# Fitting a minibinder to a DUF5063 protein

How can a small protein cover a helical surface where greasy side chains lie beside charged ones? Burying nonpolar groups is favorable, but burying a charge without a partner is costly. That is the problem posed by this site on a DUF5063 domain-containing protein from Porphyromonadaceae. All structures and binding effects described here are computed, not measured.

Target: MKETNAGSVYSPELIEFATVGVKFCALVEQAAAHRTTDFIDKASKVLPLLYLKTALLPPYEYSEEVDFVEEYITEESYEQVRSAVESLLGSYDSFLDARHSDMQYSDTPVGASIGECLADVYQQVGNLLGVVRQSNDRAIPQAIGRCLTYFGEYWGNRLLAAAGALHELRYSEVYRTWEEEERAED

Starting binder: MESSSEEKEREFRRQLRRVKSLLRLLSGFDISPSYAPLLIKLLKDFFRYLGEDFGDDFDEAIEEIAEFFQ

A model of the two together, with the target as the first chain:
């Protein structure tokens, strides 16, 4: 009896997701306190790991019509993350969400924002962590299901788009210029 | 004759080692102190779902995890 209920809720996969998830949430919540190079370096490392841990979550089903799962990330918290990242990155917050190395596909580039992408990820990760924090064991499978449904539908792509843009920044000449400026201020 | 209790305790220690490895991998990342209770809660709930007491090893692990959030 207990075995069928207990083992499926608090899985190793959920624990590892939450471990990476809290690091990601703290990073973006405190974006303004970081040097620009430090934020880019950390974000470029944590995002691929978060993607993996999300993808490894148990694939619970979710239906908006029959399942209710609380949301914990407010519009205010979302906007605080979005704006903090935008302010930190300045003009480098904007990027083209396309394969720009293939010039045949650049007819209509789609503008995107790293801050918006990261705030979208933050909302989904934070909502799942919020359910876990409330100790409502029955809600956890539904919350994972919702999180994974939206991961496949949109925020997985938002995560990867931000990671790609941050990768390009991380290995750019402007990053090296920032490192030199930050080292001179030390 | 190895008891189910001993096997579950080994599983808990394996999972704890994985959590610590992730935290070490991400050392230097800022963490709000409010996040430590969430991870500690998850570890406690995982162990309780296995049906075992935490023992002295759990107390040491809690102290080590808490240090990652200071």
């Amino acid at each position: 009896m207990k075995e069928t209920n207990a083992g499926s809720v608090y899985s190793p996969e959920l624990i590892e997701f939450a471990t990476v998830g809290v690091k990601f949430c703290a990073l973006v919540e405190q974006a303004a306190a970081h040097r620009t190079t430090d934020f880019i370096d950390k974000a470029s490392k944590v995002l691929p790991l978060l993607y993996l841990k999300t993808a490894l979550l148990p694939p619970y089903e979710y239906s908006e019509e029959v399942d209710f799962v609380e949301e914990y990330i407010t519009e205010e918290s979302y906007e605080q993350v979005r704006s903090a990242v935008e302010s930190l990155l300045g003009s480098y917050d904007s990027f083209l969400d396309a394969r720009h190395s293939d010039m045949q596909y650049s007819d209509t580039p789609v503008g995107a924002s790293i801050g918006e992408c990261l705030a979208d990820v933050y909302q989904q990760v934070g909502n799942l962590l919020g359910v876990v924090r409330q100790s409502n064991d029955r809600a956890i499978p539904q919350a994972i299901g919702r999180c994974l449904t939206y991961f496949g539908e949109y925020w997985g792509n938002r995560l990867l788009a931000a990671a790609g843009a941050l990768h390009e920044l991380r290995y750019s000449e402007v990053y090296r210029t920032w490192e030199e400026e930050e080292r001179a201020e030390d | 004759m190895e008891s189910s209790s001993e096997e579950k305790e080994r599983e808990f220690r394996r999972q704890l080692r994985r959590v610590k490895s992730l935290l070490r991998l991400l050392s230097g990342f800022d963490i709000s102190p409010s996040y430590a209770p969430l991870l500690i809660k998850l570890l406690k709930d995982f162990f309780r779902y296995l049906g075992e007491d935490f023992g002295d090893d759990f107390d040491e692990a809690i102290e080590e995890i808490a240090e990652f959030f200071q």

The binder has 70 residues in three helices, with a loop between the first two. Mutations always refer to the binder. Each step alters the parent sequence, the best design so far, and is compared with it. Mutations made together share one outcome, so explanations are inferences.

## Helix 1, the loop and helix 2

What happens with F29I in the loop and Y35L and D45V in helix 2? Predicted affinity falls, and the parent sequence stays. Binder I29 keeps the phenylalanine's contacts and adds target K23, while V45, like the aspartate, touches target Y10. Binder L35 still meets target V22 and A26 but loses C25 and the hydrogen bond to E29. Leucine has no hydroxyl to offer that carboxylate, which may explain the decline.

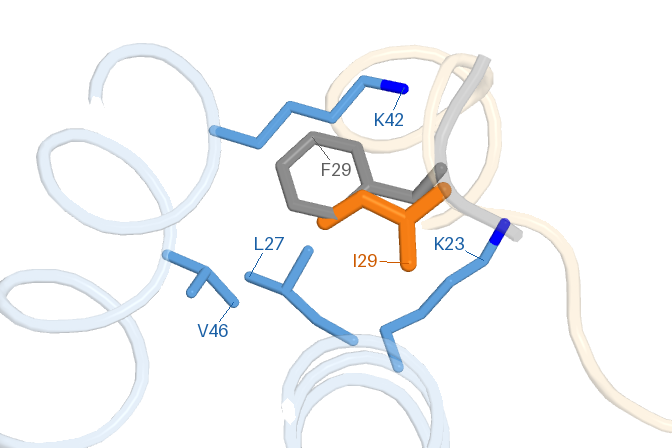
F29I beside target K23, L27, K42 and V46, with the old side chain gray, the new one orange and target residues blue. Throughout, dashed lines are the polar contacts of just the one model drawn; the text follows the consensus of the predictions, so the two can differ.

How does the binder fare with L22V in helix 1 and F46L and Y49L in helix 2? It is predicted to bind much more weakly and is set aside. Binder L22 spans target E16, T19, V20, L49 and K53, whereas valine misses the last two. At position 46, leucine only grazes target Y10 and I15, where phenylalanine rests against both and P12. Position 49 loses target A6. All three smaller side chains leave surface uncovered.

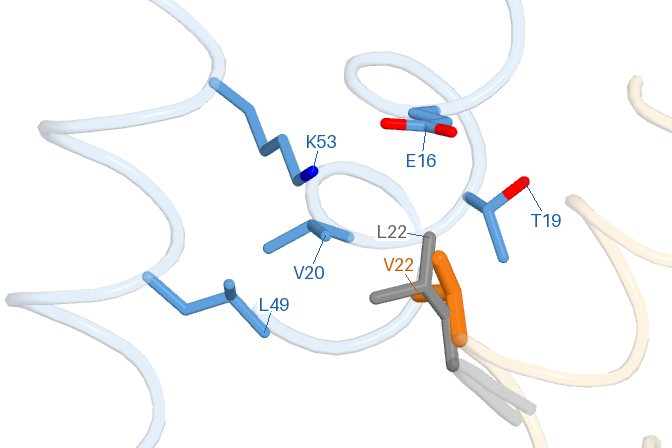
L22V with target E16, T19, V20, L49 and K53.

What about S32P in the loop with E63R in helix 3? The pair is expected to reduce affinity and is dropped. Proline settles against target A26 and Q30, which serine only brushes, and neither residue at binder position 63 steadily touches the target. These contacts do not explain the loss.

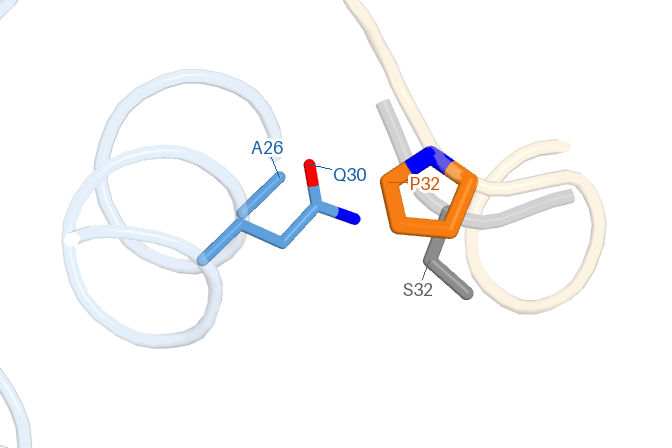
S32P with target A26 and Q30.

Does combining K8R in helix 1 with S32Q and Y35R make a difference? Predicted affinity is essentially unchanged, so the parent sequence stands. Binder position 8 stays off the interface, and Q32 gains a backbone hydrogen bond to target Q30. Binder R35 keeps target V22 and C25, loses A26, and replaces the hydrogen bond to E29 with a salt bridge. Arginine plausibly stands in for tyrosine here because it too combines a nonpolar stretch with a polar tip.

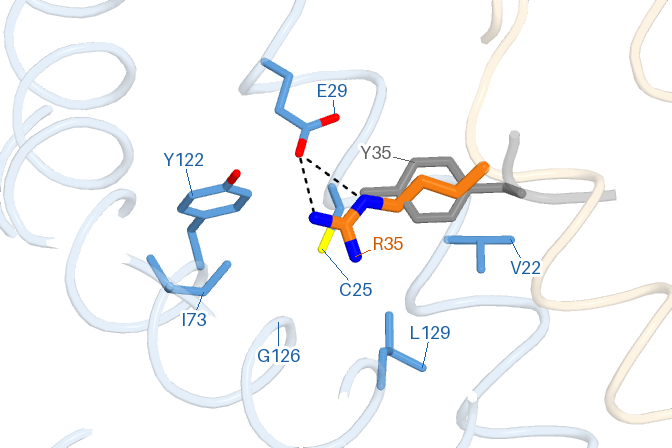
Y35R among target residues including V22, C25 and E29.

What if L22V is paired with F46Y? Predicted affinity falls, and neither mutation is kept. Tyrosine preserves the ring's contacts with target Y10, P12 and I15 and adds S11. The valine reaches only target E16 and T19, losing V20, L49 and K53, which makes the shorter side chain at binder position 22 the likelier cause.

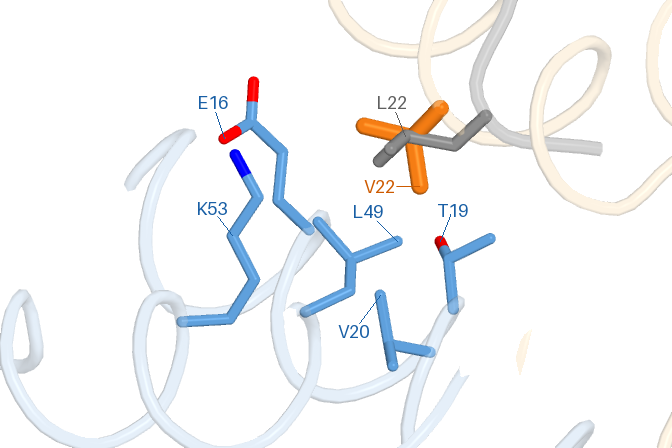
L22V shown against target E16, T19, V20, L49 and K53.

And L22A with Y49W? This design is predicted to bind far more weakly and is discarded. Alanine retains only target E16, and neighboring binder L23 loses target T19. Tryptophan at position 49 trades target A6 for S8. The result again suggests that position 22 needs length to span its patch.

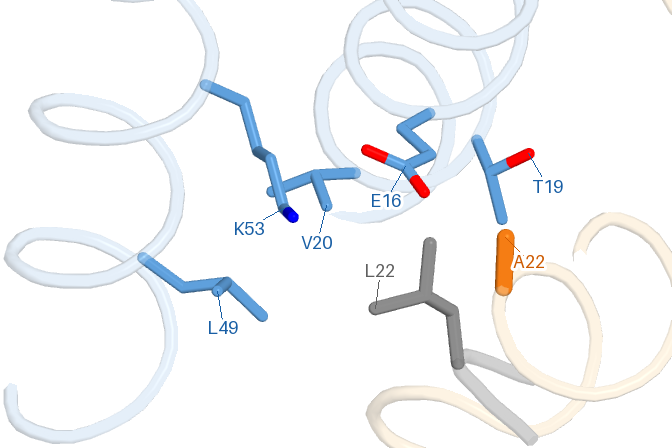
L22A with target E16, T19, V20, L49 and K53.

## The loop and the start of helix 2

What comes of L26V in the loop and L38A in helix 2? Predicted affinity rises, and both mutations enter the parent sequence. Binder V26 gives up target L49 but stays against K23 and adds a backbone hydrogen bond to it. Binder A38 keeps target L129 and R133 and gains V132, perhaps because a methyl group lets the helix approach more closely. Elsewhere, binder R18 adds a salt bridge to target E13, and Y35 shifts toward target G126, L129 and R133. Neither mutation can be credited alone.

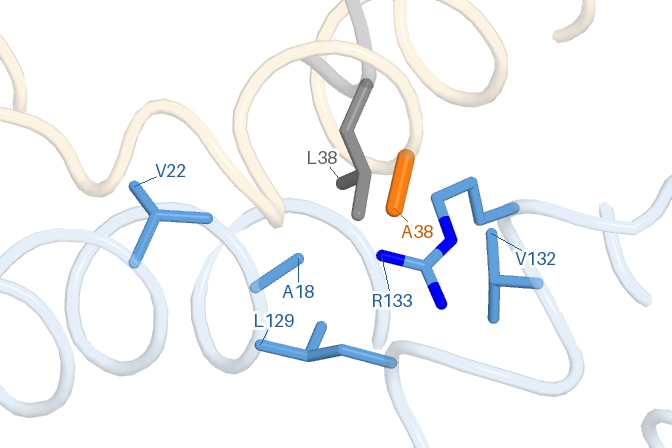
L38A with target A18, V22, L129, V132 and R133.

How does this parent sequence respond to Q15F in helix 1, Y35R and A38V? Predicted affinity drops sharply, and the variant is dropped. Its placement is too uncertain to read new contacts. In the parent sequence, binder Q15 touches target P12, while Y35 and A38 both meet target L129 and R133. Branched valine might crowd that spot, although the starting design accommodates leucine there.

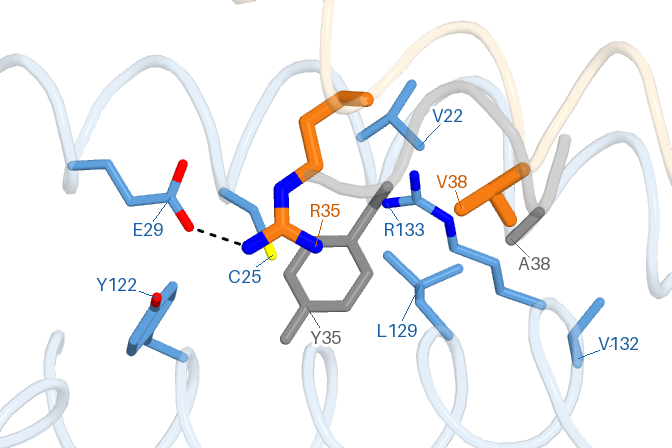
Y35R and A38V with target residues including E29, L129, V132 and R133.

## The faces of helices 1 and 2

What do R18V, L39Q and Y49V do together? They are expected to reduce affinity greatly and are not kept. No reliable binding geometry emerges. Valine cannot make binder R18's salt bridges to target E13 and E16, and has less reach than Y49, which touches target T4 and Y10. Glutamine brings an amide to where binder L39 covers target A18, T19 and V22, a mostly nonpolar patch.

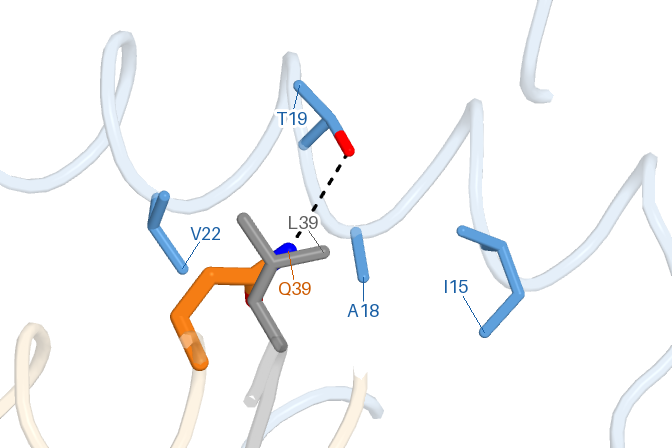
L39Q with target I15, A18, T19 and V22.

What is the effect of F29I with K41E and D45P in helix 2? Binding is predicted to be much weaker, so the parent sequence remains. The modelled arrangement is doubtful. Binder F29 normally lies against target K23, K42 and V46. Binder K41 pairs with target D137, which glutamate would repel. Replacing binder D45, which touches target Y10, removes a like charge near D137, but proline can disrupt a helix.

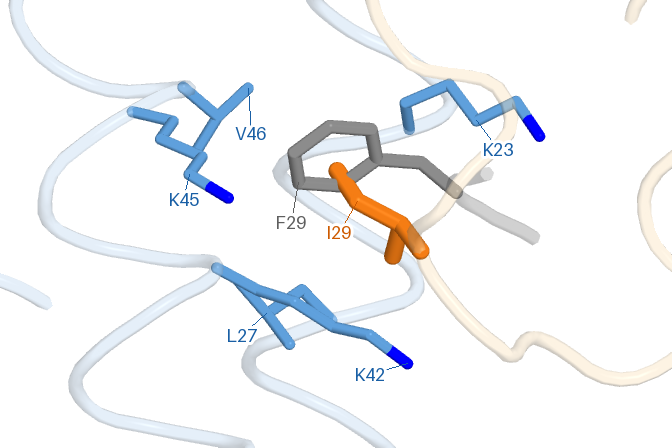
F29I with target K23, L27, K42, K45 and V46.

How about D30E in the loop with L42T and F46M in helix 2? Predicted affinity falls steeply, and all three are rejected. The variant cannot be placed with confidence. In the parent sequence, binder D30 hardly meets the target, but L42 covers target L14, I15 and V132, and F46 covers Y10, P12 and I15. Small, polar threonine seems a poor match for the first of those greasy patches.

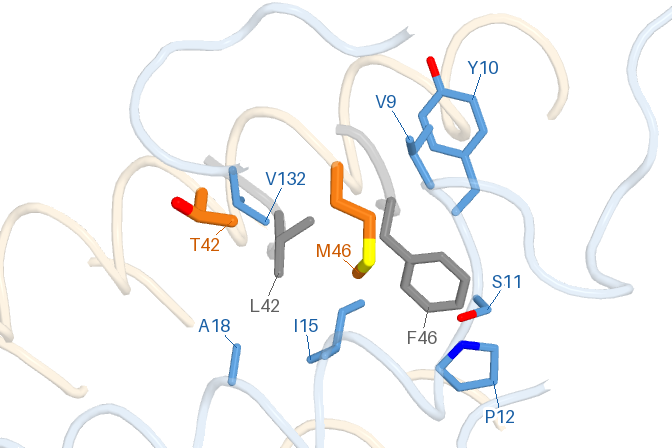
F46M and L42T laid onto the earlier design's pose, with target residues including Y10, P12, I15 and V132.

What follows from I31F in the loop, A38L and K41H? The model predicts far weaker binding, and the parent sequence is retained. New contacts are again uncertain. Binder I31 sits against target V22 and K23, and A38 against L129, V132 and R133, so added bulk could disturb either fit. Histidine, usually uncharged, would probably forfeit the salt bridge to target D137.

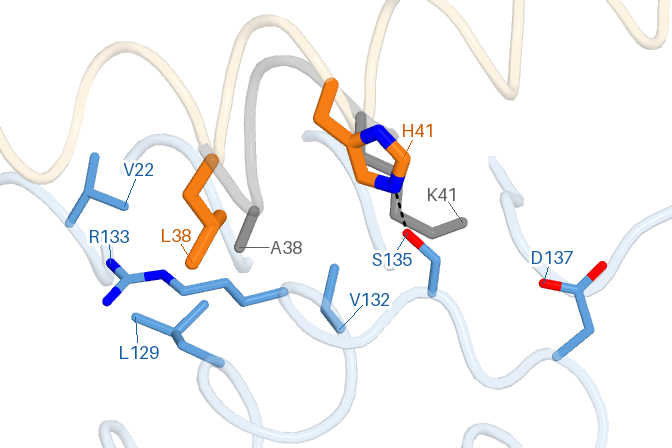
A38L and K41H with target residues including L129, V132, S135 and D137.

Where do L22R, F29N and A38S lead? Predicted affinity declines greatly, and none is carried forward. There is no dependable model of this complex, but each mutation makes a nonpolar contact polar. Arginine would sit near target V20 and the like-charged K53, asparagine would replace the ring against V46, and serine would bring a hydroxyl toward L129 and V132.

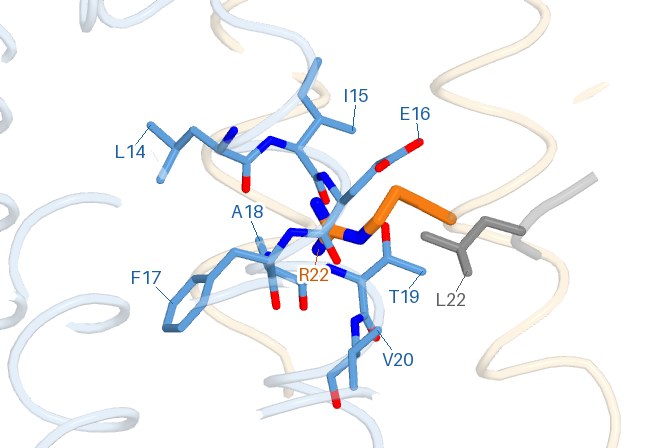
L22R laid onto the earlier design's pose, with target residues including E16, T19 and V20.

## The loop and the length of helix 2

What happens when V26L restores the original loop residue alongside L42I? The design is predicted to bind more weakly and is passed over. Binder L26 keeps target K23 and adds V20 and L49, while I42 touches the same target L14, I15 and V132 as leucine does. The local contacts offer no explanation, though binder R18 loses its salt bridge to target E13 and its packing against P12 and E16.

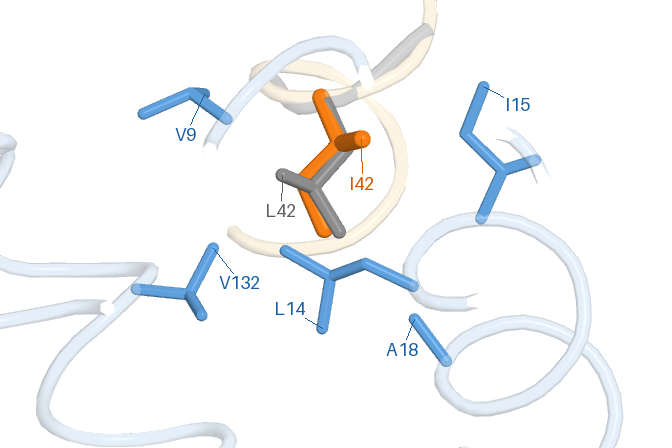
L42I with target V9, L14, I15, A18 and V132.

How do F29I and F46N fare with F68Q in helix 3? Predicted affinity falls, leaving the parent sequence in place. Binder I29 exchanges target V46 for L27. Binder N46 keeps target Y10 and I15 but loses P12, and its amide may suit those nonpolar neighbors poorly. Position 68 has no steady target contact either way, so any effect there is presumably indirect.

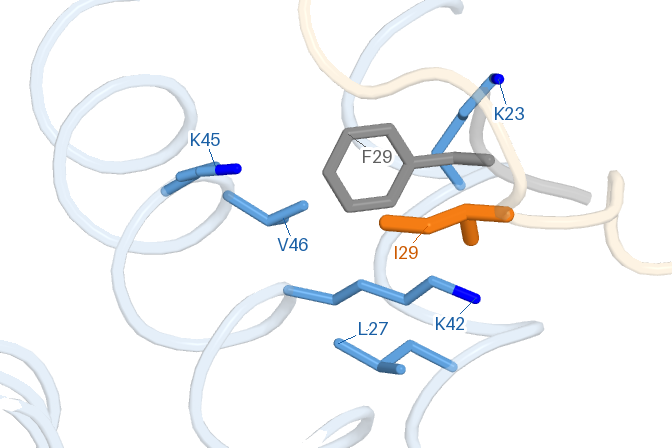
F29I near target K23, L27, K42, K45 and V46.

What results from R18Y, L42A and F46S? A large drop in affinity is predicted, and the set is discarded. Binder Y18 only skims target E16, and both of arginine's salt bridges are gone. Binder A42 and S46 touch just target Y10, giving up L14, I15, V132 and P12 between them. Charge pairing and nonpolar burial appear to suffer together.

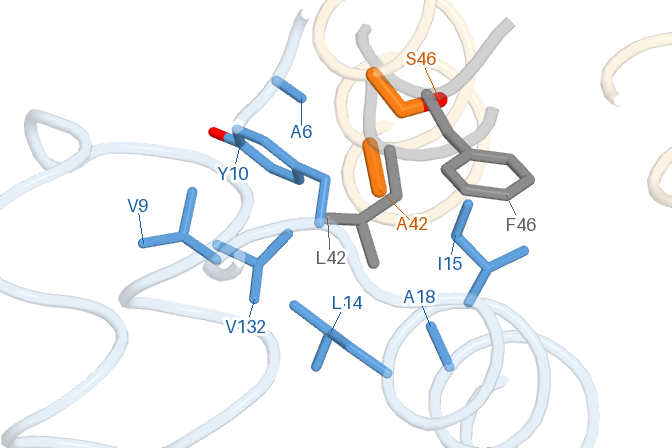
L42A and F46S with target residues including Y10, L14, I15 and V132.

What about S32P, S34R at the start of helix 2, and F46I? This combination is expected to enhance affinity and becomes the parent sequence. Binder R34 forms a salt bridge with target E29, where serine had a backbone hydrogen bond to target R133. Binder P32 keeps only target A26, giving up C25 and hydrogen bonds to V22 and E29. Binder I46 keeps only target Y10, while binder Q15 gains a hydrogen bond to Y10 and V19 reaches target I15. The new salt bridge is a plausible contributor but is never tested alone, and S32P also appeared in an earlier design predicted to bind more weakly.

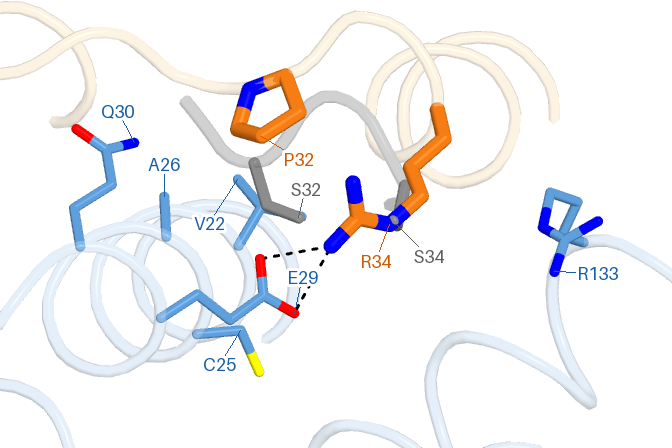
S32P and S34R with target residues including A26, E29, Q30 and R133.

What do A38L, L43A and Y49K, all in helix 2, bring? Predicted affinity falls a long way, and the parent sequence holds. The variant has no trustworthy placement. Binder A38 only lightly touches target L129, V132 and R133, yet leucine could still be too bulky for this arrangement. Alanine would likely lose binder L43's contact with target I15, and lysine removes the ring lying against target Y10.

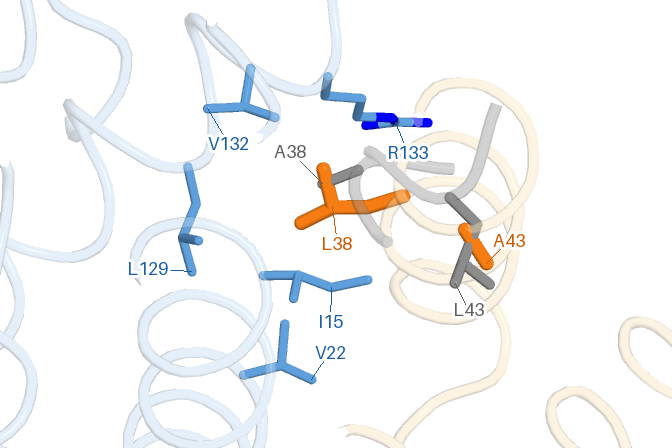
A38L and L43A with target I15, V22, L129, V132 and R133.

## The whole interface

The best design carries L26V, S32P, S34R, L38A and F46I. It is predicted to bind much more tightly than the starting binder, with a confidently modelled interface.

Final binder: MESSSEEKEREFRRQLRRVKSLLRLVSGFDIPPRYAPALIKLLKDIFRYLGEDFGDDFDEAIEEIAEFFQ

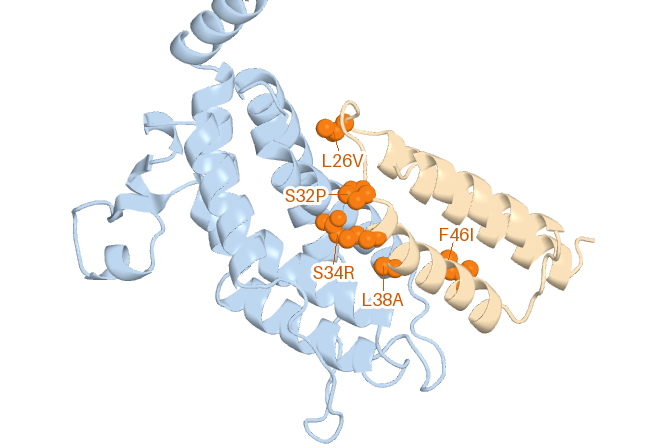
The final complex, with the target pale blue, the binder pale orange and side chains that differ from the start as orange spheres.

The predictions favor a nonpolar core. Binder L22 reaches across target T19, V20 and L49, while binder L39, L42 and L43 cover the stripe formed by target L14, I15, A18, V22 and V132. Binder F29 and Y49 lay rings against target L27 and Y10, respectively. Position 46 accepts isoleucine in place of a ring, and alanine is favored at 38, although neither preference is isolated.

Around that core, the models favor positive charges facing the target's acids: binder R18 at E16, R34 at E29, and K41 and R48 at D137. Position 35 seems to need a long side chain with a polar tip for target E29, and the loop, with V26 and P32, makes backbone hydrogen bonds to target K23, Q30 and K42.

On this evidence, drawn entirely from combined mutations, the predictions argue against shortening binder L22 or L42, putting polar groups into the core, enlarging A38, removing the positive charge at 18 or 41, or placing proline in the middle of helix 2.